Side-chain edits in a nanobody against an ABM domain-containing protein

The binder covered a largely helical surface of an ABM domain-containing protein from Actinomycetes, along with adjoining strand and loop residues. All structures and binding outcomes were computed, and none was tested experimentally.

Target sequence: MDSHVLVIADVSCSPENAGEFGQVLHEFAAACRAEPGCLSYEVFRSEESPERYVSIERYADAAAFAAHRESGHFREIGLARLMPLTTARDVQMYDPPREVPPAGR

Starting nanobody: EVQLVESGGGQVETGGSLRLSCQASGSTSGIYATAWFRQRPGKEREFVATIGVSSGVITYGSSVKGRFTISRDNAKSTVYLQMNSLKPEDTAVYYCYALLWISNSWGQGTQVTVSS

Predicted starting complex, target first:
Amino acid sequence: MDSHVLVIADVSCSPENAGEFGQVLHEFAAACRAEPGCLSYEVFRSEESPERYVSIERYADAAAFAAHRESGHFREIGLARLMPLTTARDVQMYDPPREVPPAGR
Amino acid sequence: EVQLVESGGGQVETGGSLRLSCQASGSTSGIYATAWFRQRPGKEREFVATIGVSSGVITYGSSVKGRFTISRDNAKSTVYLQMNSLKPEDTAVYYCYALLWISNSWGQGTQVTVSS
């Protein structure tokens, strides 16, 4: 694929729920990876703030992301199981990253 | 941006019914789904129901399935939650939620109290 949409989701839960949140998020990520338009879905946990997770997600295009938002697993896992545990959520969407030239060039 | 205003909360006896309303205003054409969540005293927030704006697909939480019905009036930009056969454990603050493109919006919440 020559292009994609990059999504970075920075989500937190309460400290006592971090283990459960991570387990449900792992299940969610597996379902997302099965979407035809999901190119990758990687989950990271902050070592310094273990209640904070970041997902780095790539979708073929904006229509693929729209299909992700309309999926059964988004409703049944994302909204029904993750959102109740979520205390903070910041999601950003980007074009594919481009190399930044060296300063002075 | 979307603002959500809940109404219809109150006190009712066990076995009774209430109908909650959530009216959306602002950029309502950007809403993908509307949902209800609730927070019972001393408990974490719980999923109640969702309805997709375009798809019309409905999902209920297991504790309310068969007793609650979510519906939408597109002309009024309003989503309803019909709550029947109410139980004391349904006592909670009920929140309306709107799923947007990459963000979301929450209502202020409405209190529902079910007395025994």
């Amino acid at each position: 694929m020559d292009s994609h949409v990059l999504v970075i989701a920075d989500v937190s839960c309460s400290p006592e729920n971090a283990g459960e949140f991570g387990q449900v998020l792992h299940e969610f990520a597996a379902a997302c990876r099965a979407e035809p338009g999901c190119l990758s879905y990687e989950v990271f946990r902050s070592e310094e703030s273990p209640e904070r997770y970041v997902s780095i997600e790539r979708y073929a295009d904006a229509a693929a992301f729209a299909a992700h938002r309309e999926s059964g697993h988004f409703r049944e896992i994302g909204l029904a199981r993750l959102m109740p545990l979520t205390t903070a959520r910041d999601v950003q969407m980007y074009d594919p990253p481009r190399e930044v030239p060296p300063a002075g060039r | 941006e979307v603002q959500l205003v809940e109404s219809g909360g109150g006190q009712v006896e066990t076995g009774g019914s209430l109908r909650l309303s959530c009216q959306a205003s602002g950029s309502t054409s950007g809403i993908y789904a509307t949902a209800w969540f609730r927070q019972r005293p001393g408990k974490e927030r719980e999923f109640v129901a969702t309805i997709g704006v375009s798809s019309g697909v409905i999902t209920y939480g297991s504790s309310v399935k068969g007793r609650f019905t979510i519906s939408r009036d597109n002309a009024k930009s309003t989503v309803y939650l019909q709550m029947n056969s109410l139980k004391p454990e349904d006592t909670a603050v009920y929140y309306c939620y709107a799923l947007l493109w990459i963000s979301n919006s929450w209502g202020q919440g409405t209190q529902v109290t079910v007395s025994s």

Residues are numbered sequentially along each chain, without an antibody numbering scheme. Initially, the binder's framework residues Phe37 and Phe47 lay against the target's Leu79, Ala80, Met83 and Pro84, while its third complementarity-determining region (CDR3) reached the target's Phe65, Arg69 and Met93. Each step edited the best design so far, called the parent sequence.

1. W101L in CDR3 was predicted to favor binding and was carried forward. Leucine lost tryptophan's contact with target Ala62 but kept the packing on Phe65, Ala66 and Met93 and the backbone hydrogen bond to Arg69. Binder Tyr32 gained contact with target Arg69, while Ile102 left target Met93. The smaller hydrophobic side chain may have fitted this patch more easily.

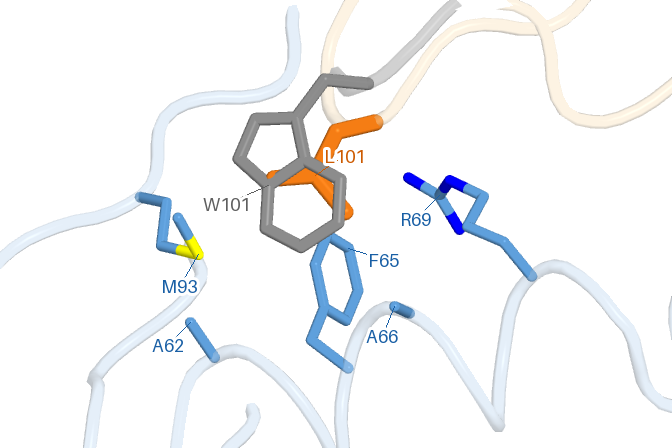
W101L near target Ala62, Phe65, Ala66, Arg69 and Met93, with the old side chain gray, the new one orange and target residues blue. Here and below, any dashes link polar atoms that lie close in one sampled model; the text counts only contacts that most of the models share.

2. Predicted binding after S103L in CDR3 was greatly reduced. Serine had only grazed target Arg89, yet with leucine no reliable binding position emerged. The loop may have lacked room for the bulkier side chain, though no contacts were available to show this.

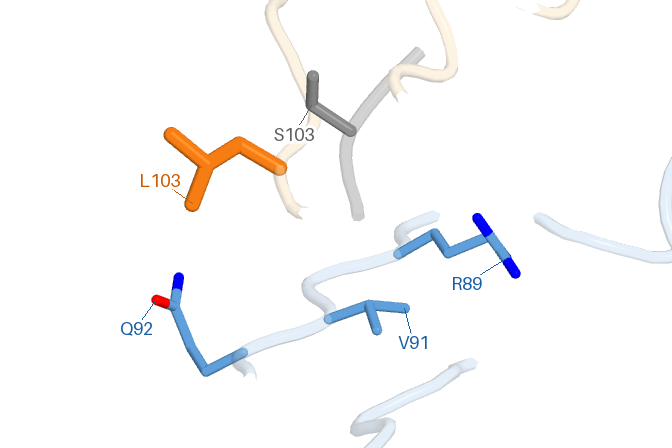
S103L with target Arg89, Val91 and Gln92.

3. The next edit was S54K in CDR2, and modelled binding worsened sharply. Lysine turned a marginal contact with target Glu70 into a salt bridge, but the binder shifted, and its Tyr32, Phe37 and Phe47 left target Ala66, Pro84 and Ala80, respectively. The charge pair and new packing elsewhere apparently did not compensate.

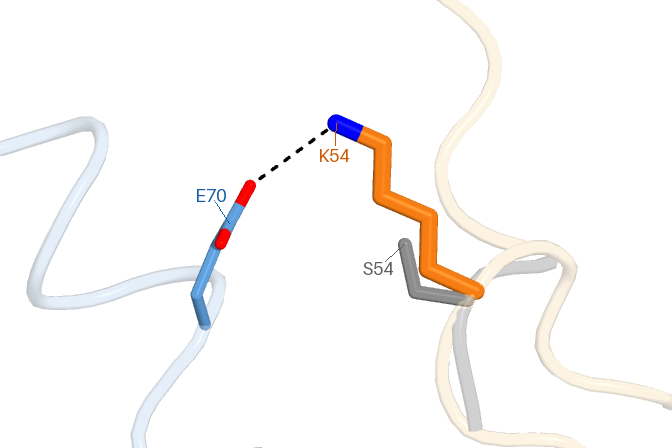
S54K beside target Glu70, with the old binder laid onto the new pose.

4. Y32L in CDR1 and N104D in CDR3 together favored predicted binding, and both entered the parent sequence. Leu32 kept tyrosine's packing on target Arg69 and Glu70 but not Ala66. Asp104 formed a salt bridge with target Arg89, which the neutral asparagine had scarcely reached, and binder Ile102 packed on target Phe65 and Met93. Neither edit was tested alone, so the credit could not be divided.

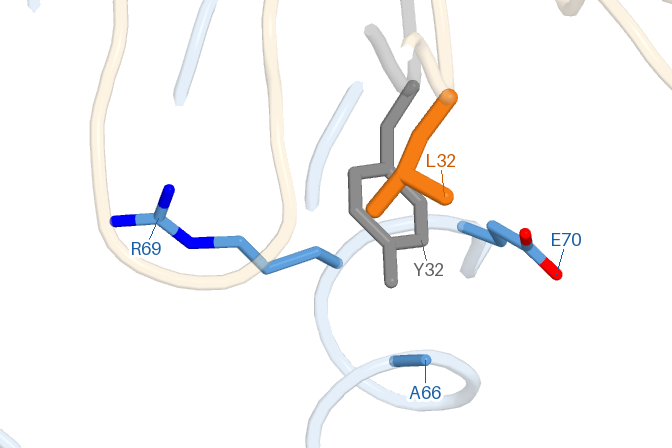
Y32L with target Ala66, Arg69 and Glu70.

5. After L32K in CDR1 and V57M in CDR2, computed binding fell steeply. Lys32 traded packing on target Arg69 and Glu70 for a salt bridge with Glu70, and position 57 moved from target Arg75 to Leu79. The framework lost packing on target Leu79 and hydrogen bonds to Asn17 and the Met83 backbone. Either edit could have been responsible.

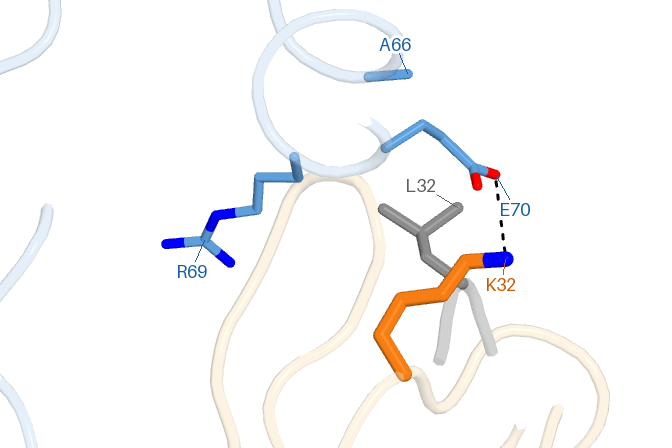
L32K with target Ala66, Arg69 and Glu70.

6. L32R was tried alone, and predicted binding worsened. Arginine likewise replaced leucine's packing with a salt bridge to target Glu70. The binder shifted, breaking its framework contacts from Phe37 to target Leu79 and Pro84 and from Glu44 to target Asn17. With step 5, this suggested that nonpolar packing suited position 32 better than positive charge.

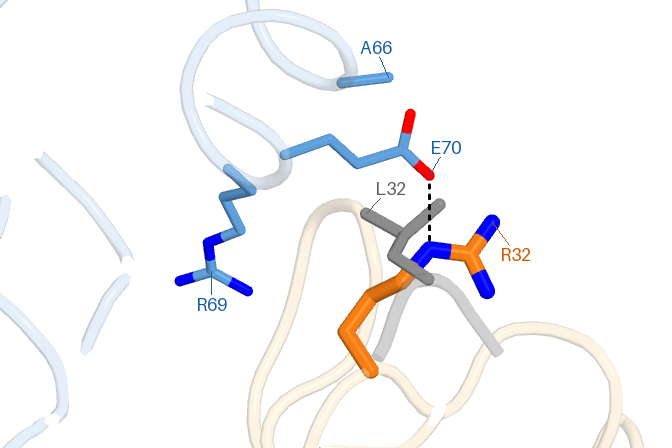
L32R with target Ala66, Arg69 and Glu70.

7. L99H and S103P in CDR3 strongly disfavored modelled binding. His99 retained packing on target Arg69 and Phe74 and added a hydrogen bond to the Arg69 backbone. In the parent sequence, the backbone of Ser103 now bonded to target Arg69, whereas proline, which has no amide hydrogen, made no stable contact. Binder Asp104 gained a salt bridge with Arg69, but Glu44 lost target Asn17. The edits' separate effects were unresolved.

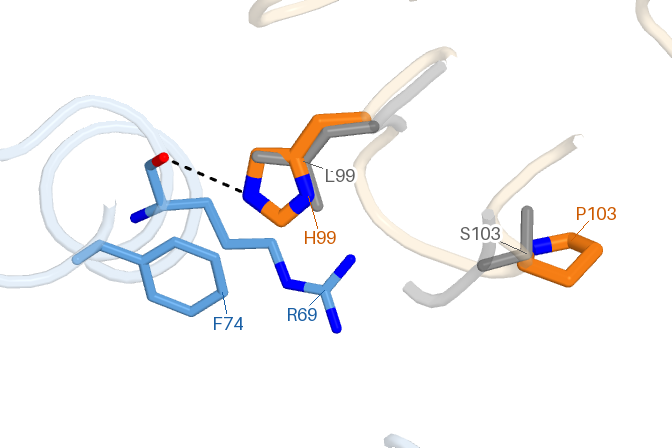
L99H and S103P with target Arg69 and Phe74.

8. Predicted binding after L101W, which restored the original residue, was much weaker. Tryptophan lay on target Ala66 and Glu70, without leucine's Phe65 packing or backbone bond to Arg69. The binder shifted and lost the same framework contacts as in step 6. As in step 1, the large ring seemed the poorer fit.

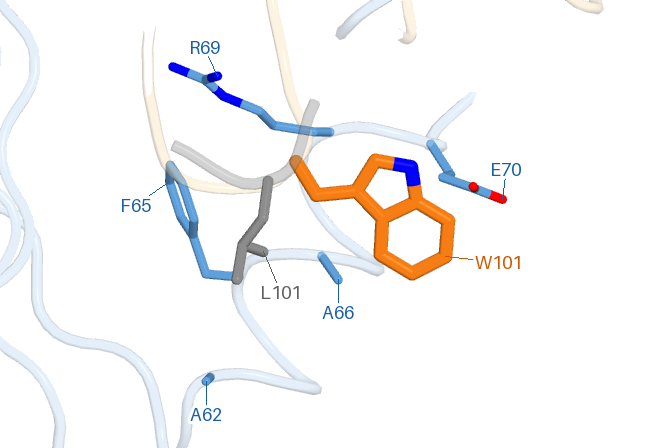
L101W with target Ala62, Phe65, Ala66, Arg69 and Glu70.

9. The edit examined next was T59Y in CDR2, and computed binding dropped markedly. Threonine had sat at the margin of target Arg75 and Glu76, whereas tyrosine packed on Ala80. The binder moved, and its Phe37 and Glu44 contacts again gave way, possibly to make room for the ring.

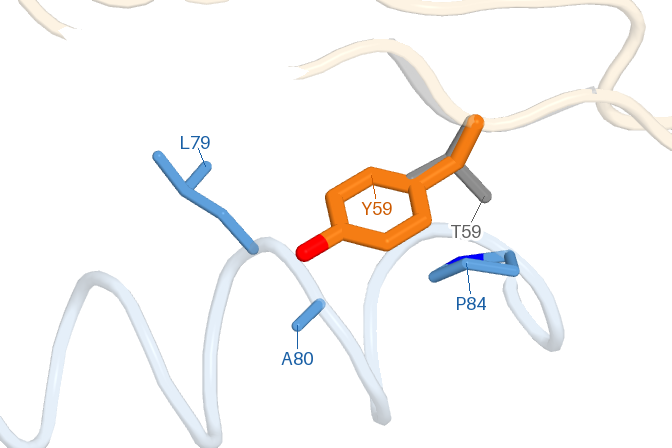
T59Y with target Leu79, Ala80 and Pro84, the old binder laid onto the new pose.

10. L101M in CDR3 was predicted to disfavor binding strongly. Like tryptophan, methionine settled on target Ala66 and Glu70 in a shifted complex, losing Phe65 and the backbone bond to Arg69. Hydrophobicity alone appeared insufficient, and leucine's branched shape may have mattered.

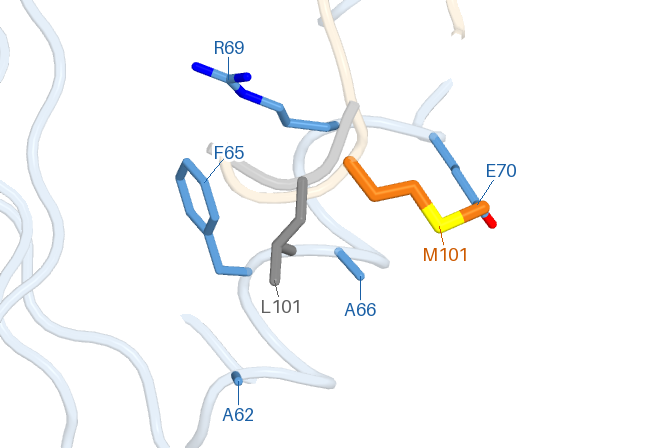
L101M with target Ala62, Phe65, Ala66, Arg69 and Glu70.

11. With L100K and I102V in CDR3, modelled binding was greatly reduced. Lys100 preserved the backbone bond to target Arg69, but the shorter Val102 hardly reached target Phe65 and Met93, on which isoleucine had packed. The binder also shifted. Lost hydrophobic contact was a plausible cause, although the lysine could have contributed.

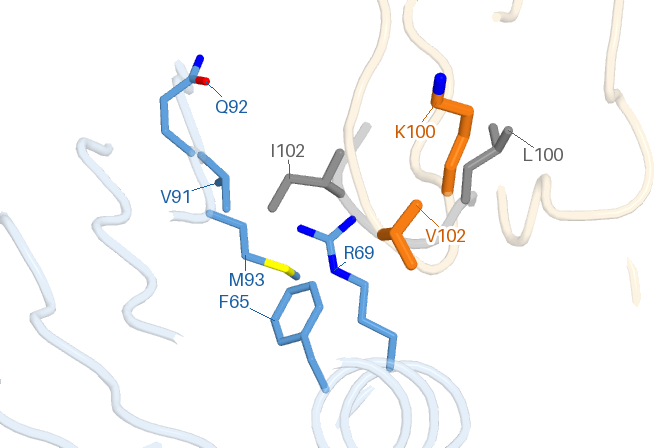
I102V and L100K with target Phe65, Arg69, Val91, Gln92 and Met93.

12. L100V and L101T were tried together in CDR3, and predicted binding worsened. Val100 kept its backbone bond to target Arg69, while the small, polar Thr101 lost its own and only brushed target Phe65 and Ala66. The binder again moved. This fitted a preference for leucine at 101 without isolating it.

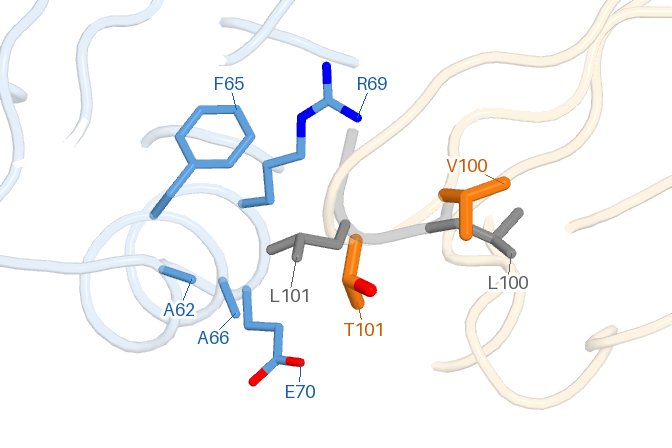
L101T and L100V with target Ala62, Phe65, Ala66, Arg69 and Glu70.

13. L99S and S103G in CDR3 heavily disfavored computed binding. Leu99 had packed on target Arg69 and Phe74, and the Ser103 backbone had bonded to Arg69, but the variant had no dependable docked position. Removing a hydrophobic side chain, making the loop more flexible, or both, might have been responsible.

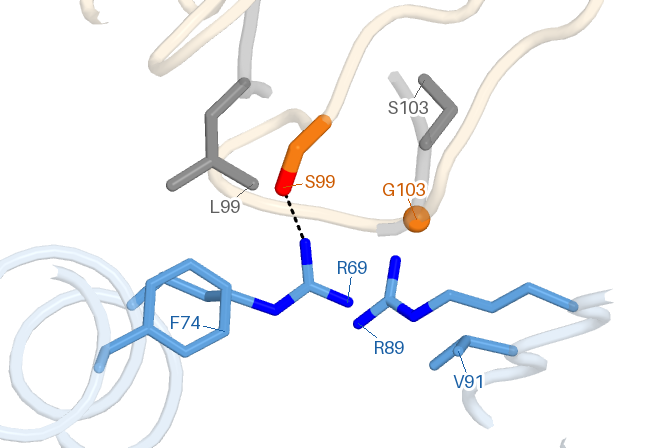
L99S and S103G with target Arg69, Phe74, Arg89 and Val91.

14. Predicted binding after Y97M and L99D in CDR3 was far weaker. Met97 gave up tyrosine's packing on target Leu79 and Met83, retaining only a faint touch on Leu79. Asp99 stayed on target Phe74 and formed a salt bridge with Arg69, but binder Ser103 lost its bond to that arginine. The new charge pair apparently could not offset the combined losses.

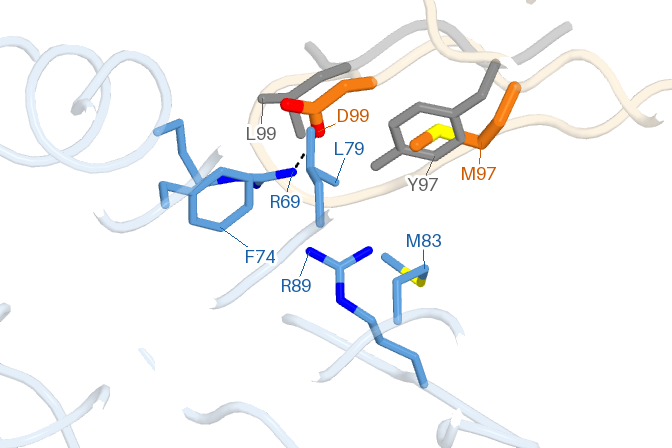
L99D and Y97M with target Arg69, Phe74, Leu79, Met83 and Arg89.

15. The next edit was L100I in CDR3, and modelled binding worsened greatly. The backbone bond to target Arg69 survived, yet the binder shifted and lost the framework contacts described in step 6. Local contacts did not explain this, though branching close to the backbone may have altered the loop's shape.

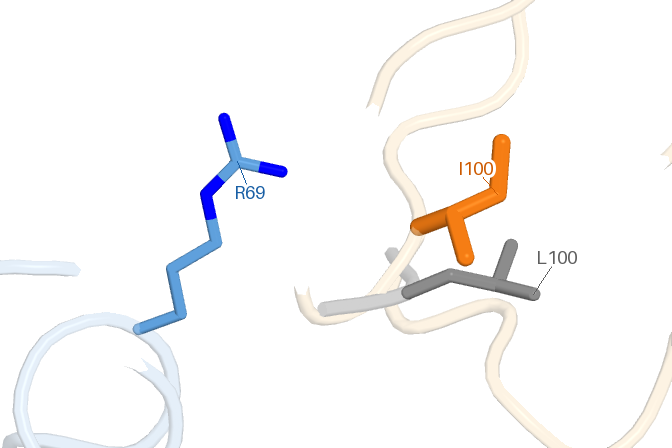
L100I with target Arg69.

16. V57A in CDR2 favored predicted binding and was carried forward. Valine had packed on target Arg75, whereas alanine scarcely reached it. No new contact accounted for the gain, but a smaller side chain may have let CDR2 sit more easily against the helix.

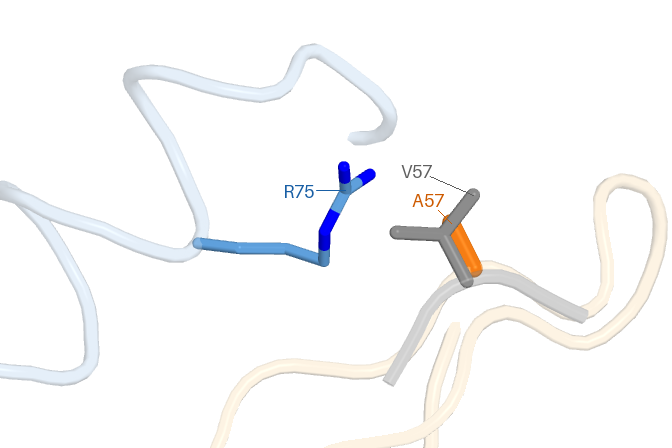
V57A with target Arg75.

17. Computed binding after S103T in CDR3 was essentially unchanged, and the parent sequence was retained. Threonine, another small hydroxyl-bearing residue, kept serine's backbone bond to target Arg69, which probably explained the tolerance.

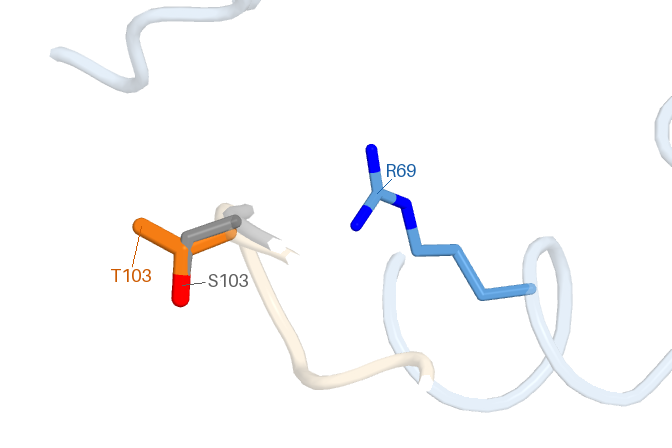
S103T with target Arg69.

The best design came from step 16 and carried Y32L, V57A, W101L and N104D. Its interface was modelled with confidence, and its predicted binding was far better than that of the starting nanobody.

Final sequence: EVQLVESGGGQVETGGSLRLSCQASGSTSGILATAWFRQRPGKEREFVATIGVSSGAITYGSSVKGRFTISRDNAKSTVYLQMNSLKPEDTAVYYCYALLLISDSWGQGTQVTVSS

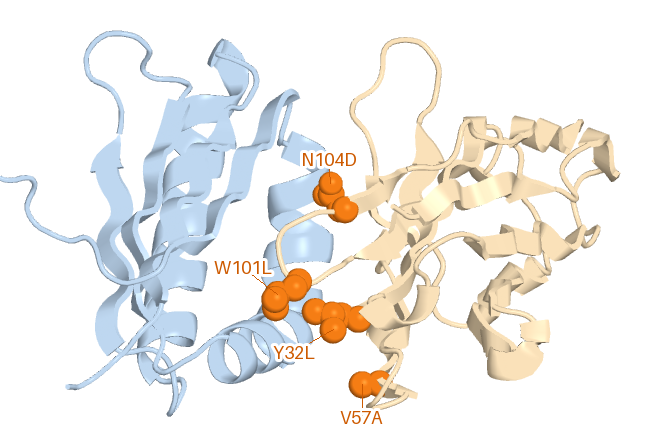
The final complex, with the target pale blue, the binder pale orange and side chains that differ from the start as orange spheres.

The predictions favored covering two hydrophobic areas of the target. Leu79, Ala80, Met83 and Pro84 took the binder's aromatic Phe37, Phe47, Tyr97 and Trp106, while Phe65, Ala66 and Met93 took leucine at 101 and isoleucine at 102. Target Arg69 was central, bonding to the binder backbone at 100, 101 and 103 and packing against Leu32 and Leu99. Binder Glu44 and Arg45 added hydrogen bonds, and Asp104 paired with target Arg89.

The preferred side chains were leucine at 100 and 101, alanine at 57 and serine or threonine at 103. The preferences at 32, 97, 99, 102 and 104 rested partly or wholly on paired edits. The predictions argued against positive charges facing target Glu70, added bulk at 59, leucine at 103, and even conservative replacements of Leu100 or Leu101, which tended to displace the binder and break its framework contacts.